Biochemist: The target is a GntR family transcriptional regulator from Ktedonobacterales, possibly just one domain of it, and the binder is a 63-residue minibinder.

Target sequence: MAIWLQVDIQSSIPIYVQLVEQIQHALEAGTILPGETLPSVRELASELSIAPNTIVKAYKELQRMGFTESRERKGTIVLGHVQETRRAQQQEALLEQLGTAVHDASKLGVSAEALQAQFEQAVQQFYPEILQQEIKHEHHI

Starting binder: SYYARRFQRMLEEDNFDDFLYWLFENKDDEIDEFLASDDGDDSEASNRFLYEMYQEFLRELAQ

Predicted complex (target, then binder):
């Protein structure tokens, strides 16, 4: 029942970061489910032969990210909104990429009007149900 | 090392999960400050930090 984890002590990536990334991937893949308990610090330190404080750091980071919660007498519990948090993070990253693309386009001399037209066309391509009724009315500025 | 042995004994206590709960609920800022410091990457300093927090947890239980 313990999640499968590996550490590379020779990597330049800190061990606690490796643990966070692997646990995060397991949560996103559904290998460990909401309401399940992560291994105890003692159990995991023994299994991986690593310092227990490294696991405390990893579990603190997972809780800060909103993936887990420490509960009295229950240990560290996987939270039910992990997929919602991941989707929100992905949405934020996509919107940041859009801002970067607009900035790069401006450096290449693309006009604001051309950017707006291209964005509108792209939205119509992927949101046709909403836009067919609302976009038909006047676009005059 | 001294603090590594002390931390290992903490792990074996029945109240360690209660300590983690208390730690994350009451010392969030202190942990973040410690992890941002140069000592946050040092295993002995981390063991010392956690041991000192555990002693504070025990003092609060005794009240």
């Amino acid at each position: 029942m313990a999640i499968w984890l590996q550490v590379d002590i020779q990597s330049s990536i800190p061990i606690y970061v490796q643990l966070v990334e692997q646990i995060q991937h397991a949560l996103e893949a559904g290998t460990i489910l909401p309401g399940e308990t992560l291994p105890s610090v003692r159990e995991l330190a023994s299994e991986l032969s690593i310092a227990p404080n490294t696991i405390v750091k990893a579990y603190k980071e997972l809780q800060r990210m909103g993936f887990t919660e420490s509960r009295e007498r229950k240990g560290t519990i996987v939270l039910g909104h992990v997929q919602e948090t991941r989707r929100a993070q992905q949405q934020e990253a996509l919107l940041e990429q859009l801002g970067t693309a607009v900035h790069d386009a401006s450096k290449l001399g693309v006009s604001a009007e051309a950017l707006q037209a291209q964005f509108e066309q792209a939205v119509q391509q992927f949101y046709p149900e909403i836009l067919q009724q609302e976009i038909k009315h006047e676009h005059h500025i | 090392s001294y603090y590594a042995r002390r931390f290992q004994r903490m792990l074996e206590e029945d109240n360690f999960d209660d300590f983690l709960y208390w730690l994350f609920e009451n010392k969030d800022d202190e942990i973040d400050e410690f992890l941002a410091s140069d000592d946050g990457d040092d295993s002995e300093a981390s063991n010392r930090f956690l041991y000192e927090m555990y002693q504070e947890f025990l003092r609060e239980l005794a009240q």

What does the site look like?

Structural biologist: It is largely helical, with adjoining strands and loops. The target offers nonpolar Val41, Pro52 and Val56, polar Asn53, positive Lys57 and Lys60, and accessible backbone from Ser70 to Arg73. All the structures and binding outcomes here are computational estimates, and none has been measured.

Biochemist: Are F24W and D28E worth making together as a first step?

Structural biologist: Probably not; binding is predicted to fall. Binder Phe24 lies against target Val56, Tyr59, Lys60, Gln63 and Ser70, while Asp28 forms a salt bridge with that lysine. The variant cannot be placed reliably. Tryptophan may be too bulky, but either replacement could be responsible.

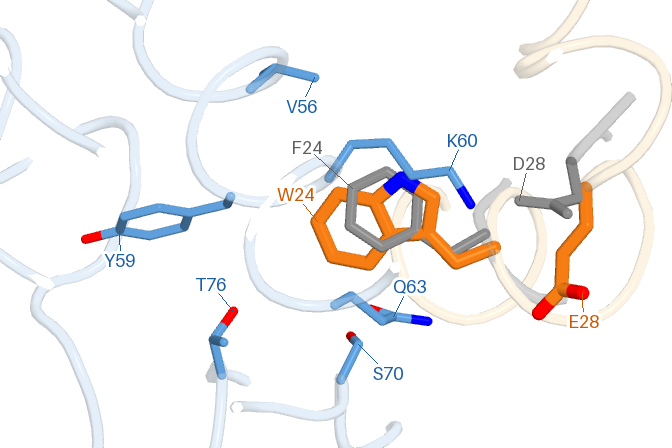
F24W and D28E near target Val56, Tyr59, Lys60 and Gln63, with old side chains gray, new ones orange and target residues blue. Only one of the repeated predictions is pictured each time, with dashes for its possible hydrogen bonds; only those that persist from model to model count as bonds in the text.

Biochemist: True or false: S43T with S46E strengthens binding.

Structural biologist: False; predicted binding is essentially unchanged, so the starting design stays. Binder Glu46 gains a hydrogen bond to target Asn53 and a salt bridge to Lys57, but binder positions 43 and 47 lose their hydrogen bonds to Asn53. The gains and losses may cancel.

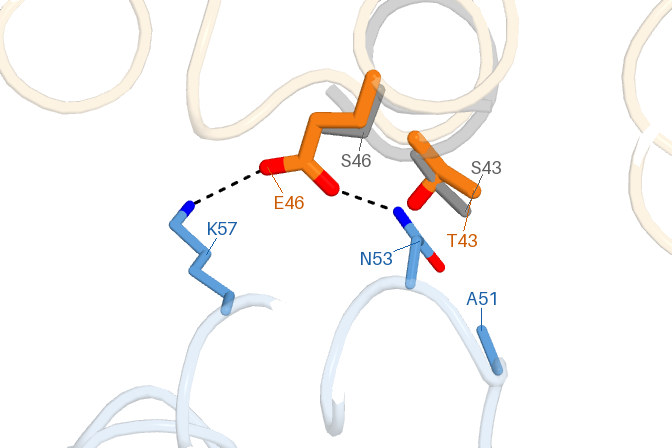
S43T and S46E beside target Ala51, Asn53 and Lys57.

Biochemist: Could Q8M with L20A boost binding?

Structural biologist: No, the pair is expected to reduce it. Binder Gln8 only grazes target Pro52, whereas Leu20 rests on target Val56. No dependable arrangement emerges for the variant. Alanine may leave a hydrophobic gap, though its effect cannot be separated from that of Q8M.

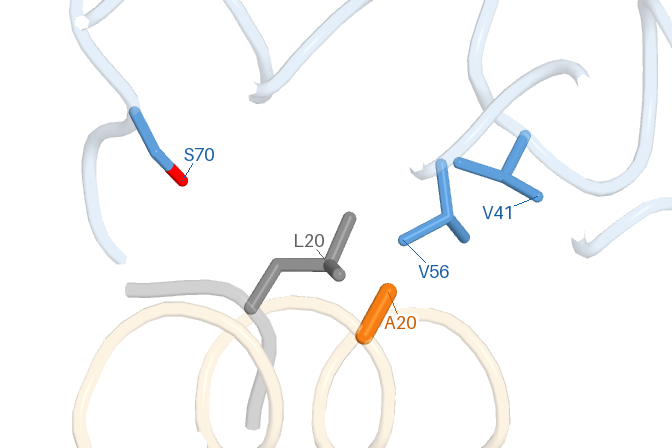
L20A with target Val41, Val56 and Ser70.

Biochemist: Tell me whether the variant with Y21H and S43D gains or loses affinity.

Structural biologist: It gains a great deal of predicted affinity and becomes the best design so far. Binder Tyr21 hydrogen-bonds through its backbone to target Ser70; His21 bonds to that serine's backbone and still touches target Arg71 and Glu72. Binder Asp43 gives up the serine's hydrogen bonds to target Asn53 and merely brushes the surface. Histidine's compact polar ring may suit the strand, but the credit belongs to the pair.

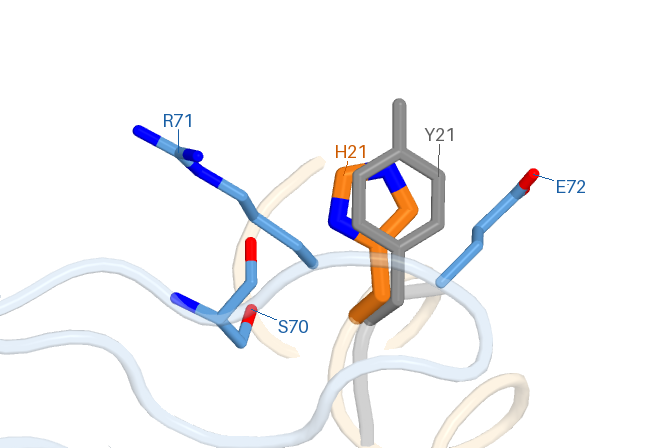
Y21H alongside target Ser70, Arg71 and Glu72.

Biochemist: With those carried forward, does D28W reduce binding?

Structural biologist: Yes, in the prediction it does. Binder Asp28's salt bridge to target Lys60 gives way to tryptophan contacts with Lys60, Gln63 and Arg64. Binder Asp32 gains a salt bridge to Arg64, while Asn47 loses its hydrogen bond to target Asn53. A large ring here may shift the binder unfavorably.

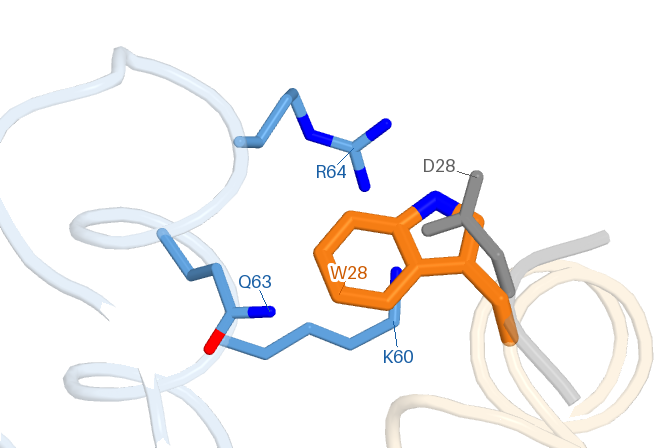
D28W near target Lys60, Gln63 and Arg64.

Biochemist: Is F24E worth it as the next step?

Structural biologist: Probably not; binding is predicted to fall sharply. Binder Phe24 covers target Val56, Tyr59, Lys60 and Gln63, and with glutamate the complex has no trustworthy geometry. Putting a charge where an aromatic ring meets nonpolar atoms is probably costly, even with a lysine nearby.

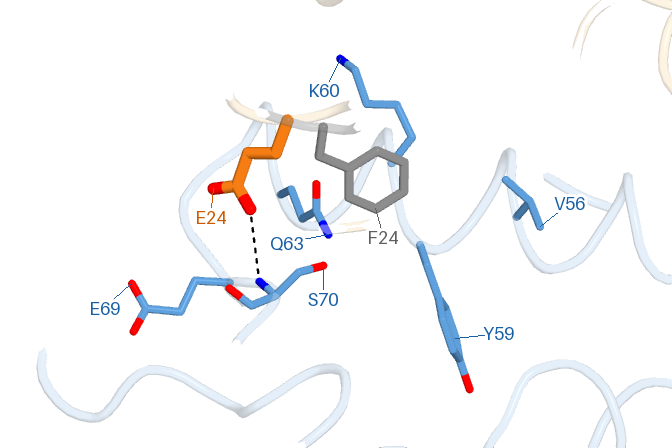
F24E among target Val56, Tyr59, Lys60 and Gln63.

Biochemist: True or false: L20Y strengthens binding.

Structural biologist: False; computed binding gets much weaker. Binder Leu20 meets target Val56, but where the tyrosine variant sits is uncertain. A longer, rigid ring may not fit the space that leucine fills.

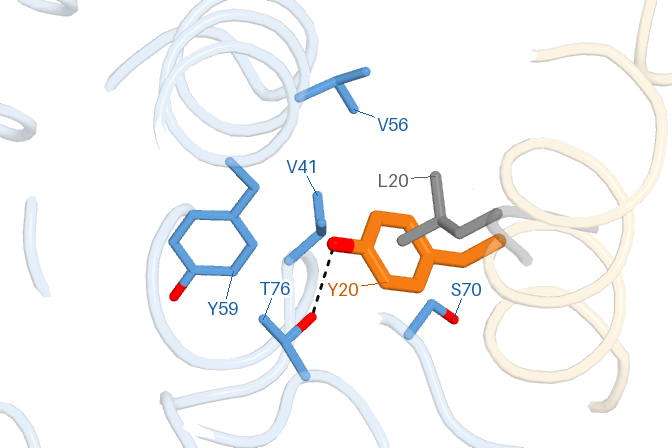
L20Y with target Val41, Val56, Tyr59, Ser70 and Thr76.

Biochemist: Could L11A improve the binder's hold?

Structural biologist: No, it is predicted to weaken it greatly. Binder Leu11 reaches from the first helix to target Val41, Arg42 and Pro52. The variant finds no convincing placement, plausibly because alanine is too short to cover that patch.

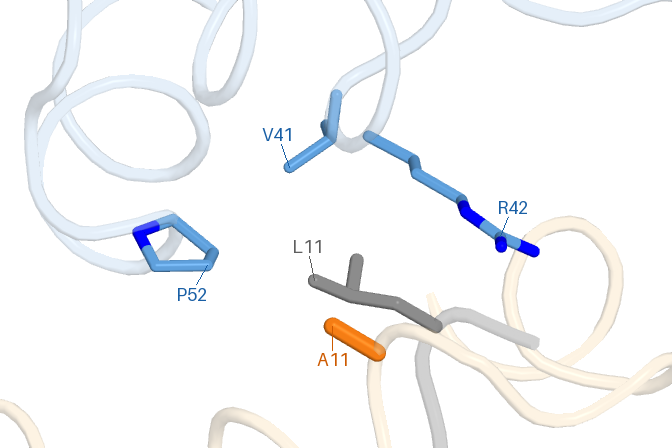
L11A facing target Val41, Arg42 and Pro52.

Biochemist: Tell me whether D18N gains or loses affinity.

Structural biologist: Neither; modelled affinity is about the same, and Asp18 stays. Either binder residue touches target Glu72 and hydrogen-bonds to the backbone of Arg73. Asparagine lacks the salt bridge to Arg73, which suggests that the charge adds little overall.

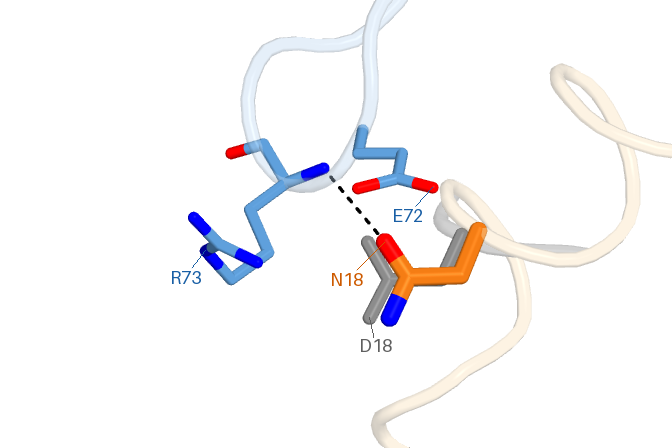
D18N beside target Glu72 and Arg73.

Biochemist: Does F7R with D43E reduce binding?

Structural biologist: Yes, a large reduction is predicted. Binder Phe7 leans on target Pro52 and Asn53, while Asp43 skims target Ala51, Asn53 and Thr54. The new contacts are too uncertain to read. Exchanging a ring against proline for a charged chain could be the cause, but this step does not isolate it.

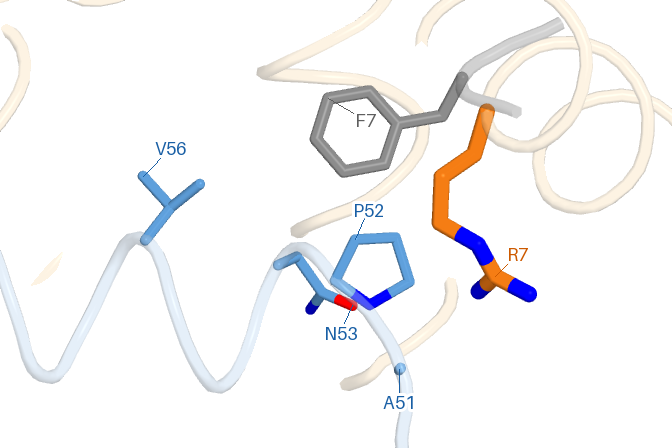
F7R near target Ala51, Pro52, Asn53 and Val56.

Biochemist: What about S46A? Is it worthwhile?

Structural biologist: Probably not; a drop in binding is expected. Binder Ser46 touches target Asn53 and hydrogen-bonds to Lys57. Alanine keeps the Asn53 contact but has no hydroxyl, so the missing hydrogen bond is the likely cost.

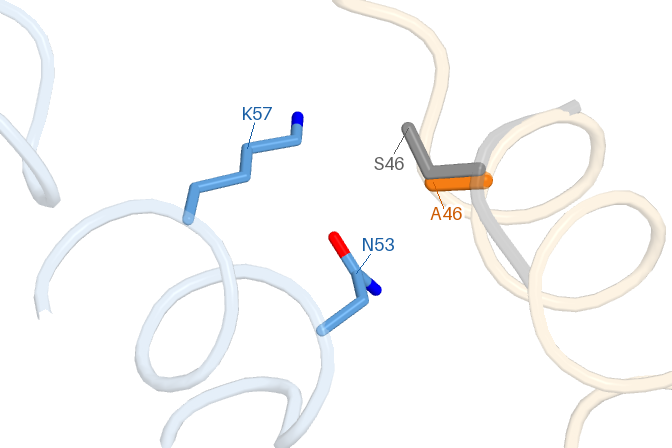
S46A with target Asn53 and Lys57.

Biochemist: True or false: F16M strengthens binding.

Structural biologist: False; predicted binding is far weaker. Binder Phe16 sits against target Val41, and the methionine variant has no well-defined bound position. Hydrophobicity alone seems insufficient; the flat ring may provide a shape or local support that a flexible chain cannot.

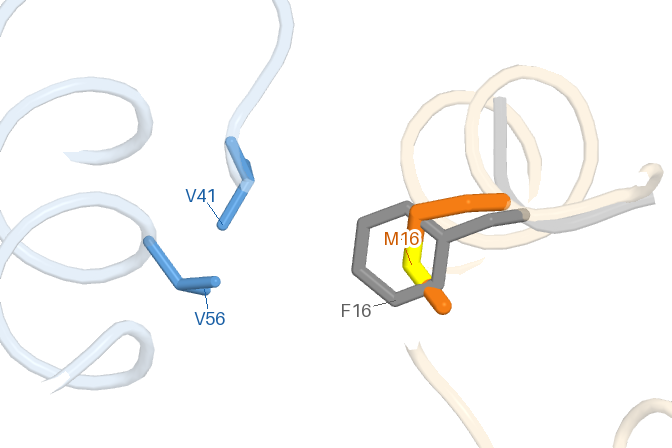
F16M near target Val41 and Val56.

Biochemist: Could L20F boost binding?

Structural biologist: No, computed binding falls steeply. Leucine's contact with target Val56 again gives way to an uncertain complex. Since phenylalanine fares like tyrosine without having its hydroxyl, the ring's size or shape is probably the trouble.

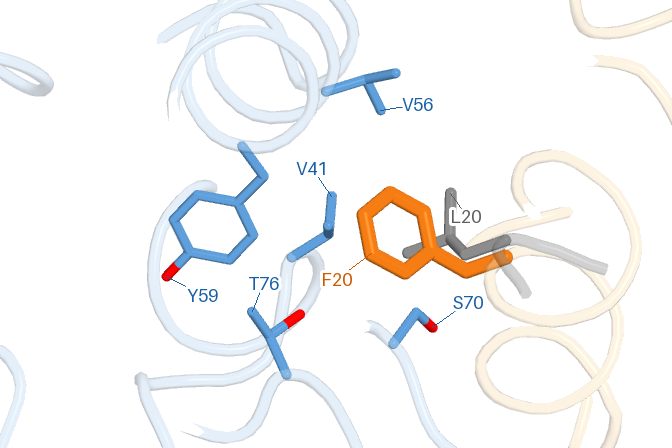
L20F among target Val41, Val56, Tyr59, Ser70 and Thr76.

Biochemist: Tell me whether the D28S variant gains or loses affinity.

Structural biologist: It gains predicted affinity and is now the best design so far. Binder Ser28 hydrogen-bonds to target Lys60 in place of the salt bridge. Elsewhere, binder His21 gains a hydrogen bond to target Ser70, and binder Asp17 loses contact with target Gly75. A small neutral partner may suffice because binder Asp32 already pairs with Lys60.

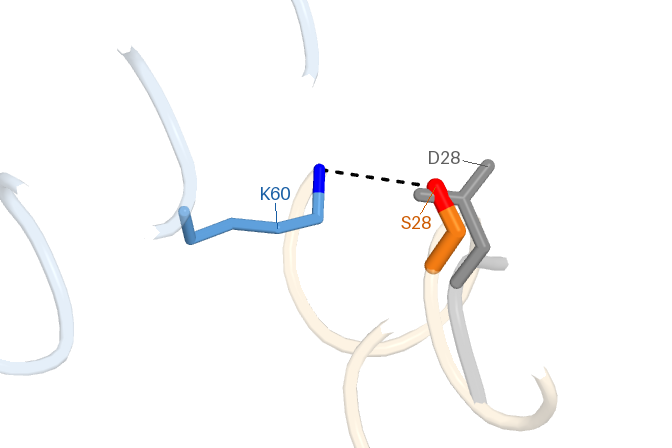
D28S beside target Lys60.

Biochemist: Keeping Ser28, does S46E by itself reduce binding?

Structural biologist: Yes, and the predicted loss is large. Binder Glu46 trades serine's hydrogen bond to target Lys57 for a salt bridge. It and binder Asp43 gain hydrogen bonds to target Asn53, while binder Asn47 loses its own, and His21's bonding to target Ser70 rearranges. Asn47 also loses that bond when S46E accompanies S43T, with no net penalty, so the contacts do not settle it. Repulsion from Asp43, a helical turn away, is one possibility.

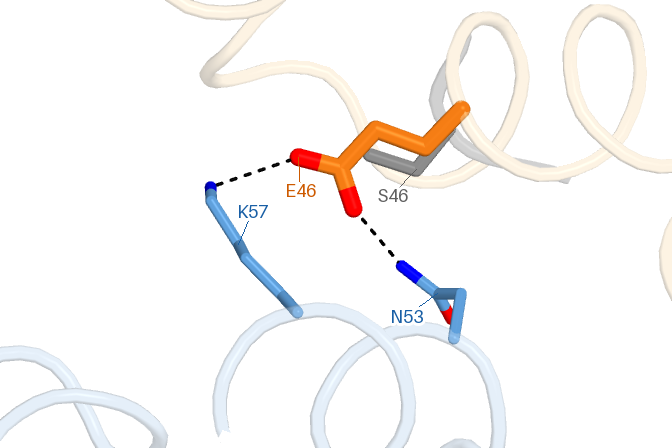
S46E with target Asn53 and Lys57.

Biochemist: Is L35M a replacement worth making?

Structural biologist: Probably, yes. A gain in binding is predicted, making this the best design so far. Binder Leu35 contacts target Lys57 and Glu61; Met35 keeps Lys57 and reaches target Tyr16 instead, perhaps helped by its longer, flexible chain. Binder Phe24 also picks up target Ser70, His21's bonding to that serine shifts, and Asp43 hydrogen-bonds to target Asn53, so the benefit may be spread out.

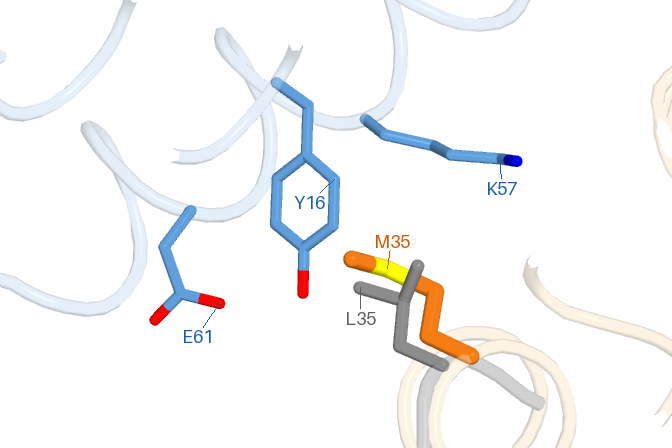
L35M near target Tyr16, Lys57 and Glu61.

Biochemist: True or false: adding F7Y and L11Y to that design strengthens binding.

Structural biologist: False; modelled binding stays about level, and neither is kept. Binder Tyr7 loses phenylalanine's steady contacts with target Pro52 and Asn53, and Tyr11 keeps Pro52 but not Val41 or Arg42. Binder Asp18, Phe24 and Asn47 also shed contacts. In possible compensation, binder Glu12 engages target Arg42, and binder Phe16 reaches target Val56.

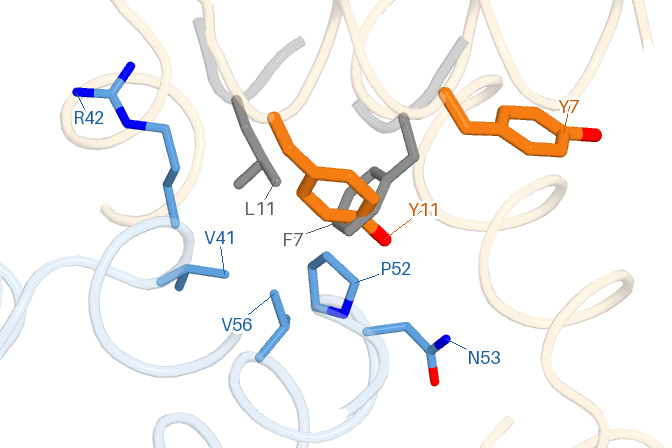
F7Y and L11Y with target Val41, Arg42, Pro52, Asn53 and Val56.

Biochemist: Could G40P boost binding?

Structural biologist: No, it is expected to reduce it greatly. Both glycine and proline in this binder loop make a backbone hydrogen bond to target Lys57, though binder Leu11 loses touch with target Arg42. That hardly explains so large a drop. Proline may strain a loop shape that glycine allows.

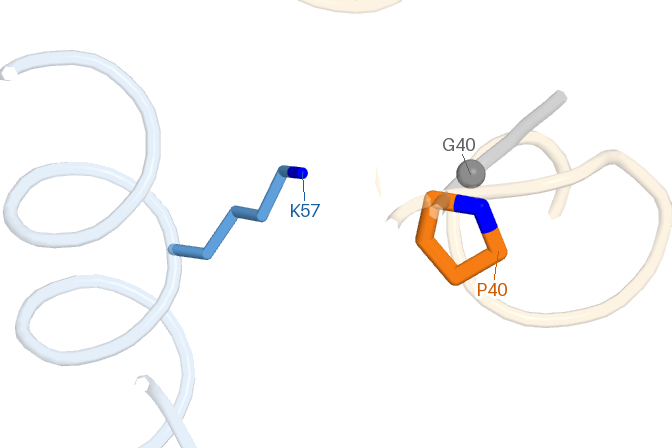
G40P beside target Lys57.

Biochemist: Which design comes out best overall?

Structural biologist: The one carrying Y21H, D28S, L35M and S43D. It is predicted to bind far better than the start, and its interface is modelled with confidence.

Final binder: SYYARRFQRMLEEDNFDDFLHWLFENKSDEIDEFMASDDGDDDEASNRFLYEMYQEFLRELAQ

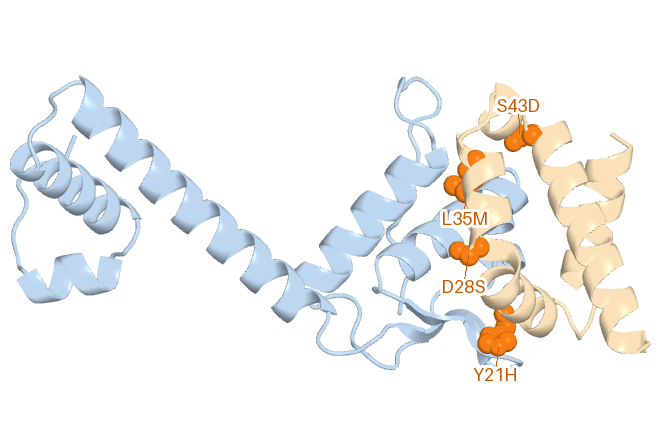
The whole final complex, with the target pale blue, the binder pale orange and side chains that differ from the start as orange spheres.

Biochemist: So what does this target want from a binder?

Structural biologist: The predictions favor a closely fitted hydrophobic center: binder Phe7, Leu11 and Phe16 over the target's Val41 and Pro52 patch, Leu20 on target Val56, and Phe24 spanning target Val56 to Ser70. Binder Ile31 and Leu50 add packing but are untested.

Around that center, they favor compact polar binder residues: His21 by target Ser70 together with Asp43 by target Asn53, Ser28 at target Lys60, and Ser46 at target Lys57. Binder Asp32 and Asn47 complete that network, position 18 accepts aspartate or asparagine, and a flexible Met35 reaches target Tyr16.

They argue against rings at binder position 20, alanine at 11 or 46, methionine at 16, glutamate at 24, tryptophan at 28, proline at 40, and Glu46 in a design carrying Asp43. Shape and surroundings appear to matter more here than adding salt bridges.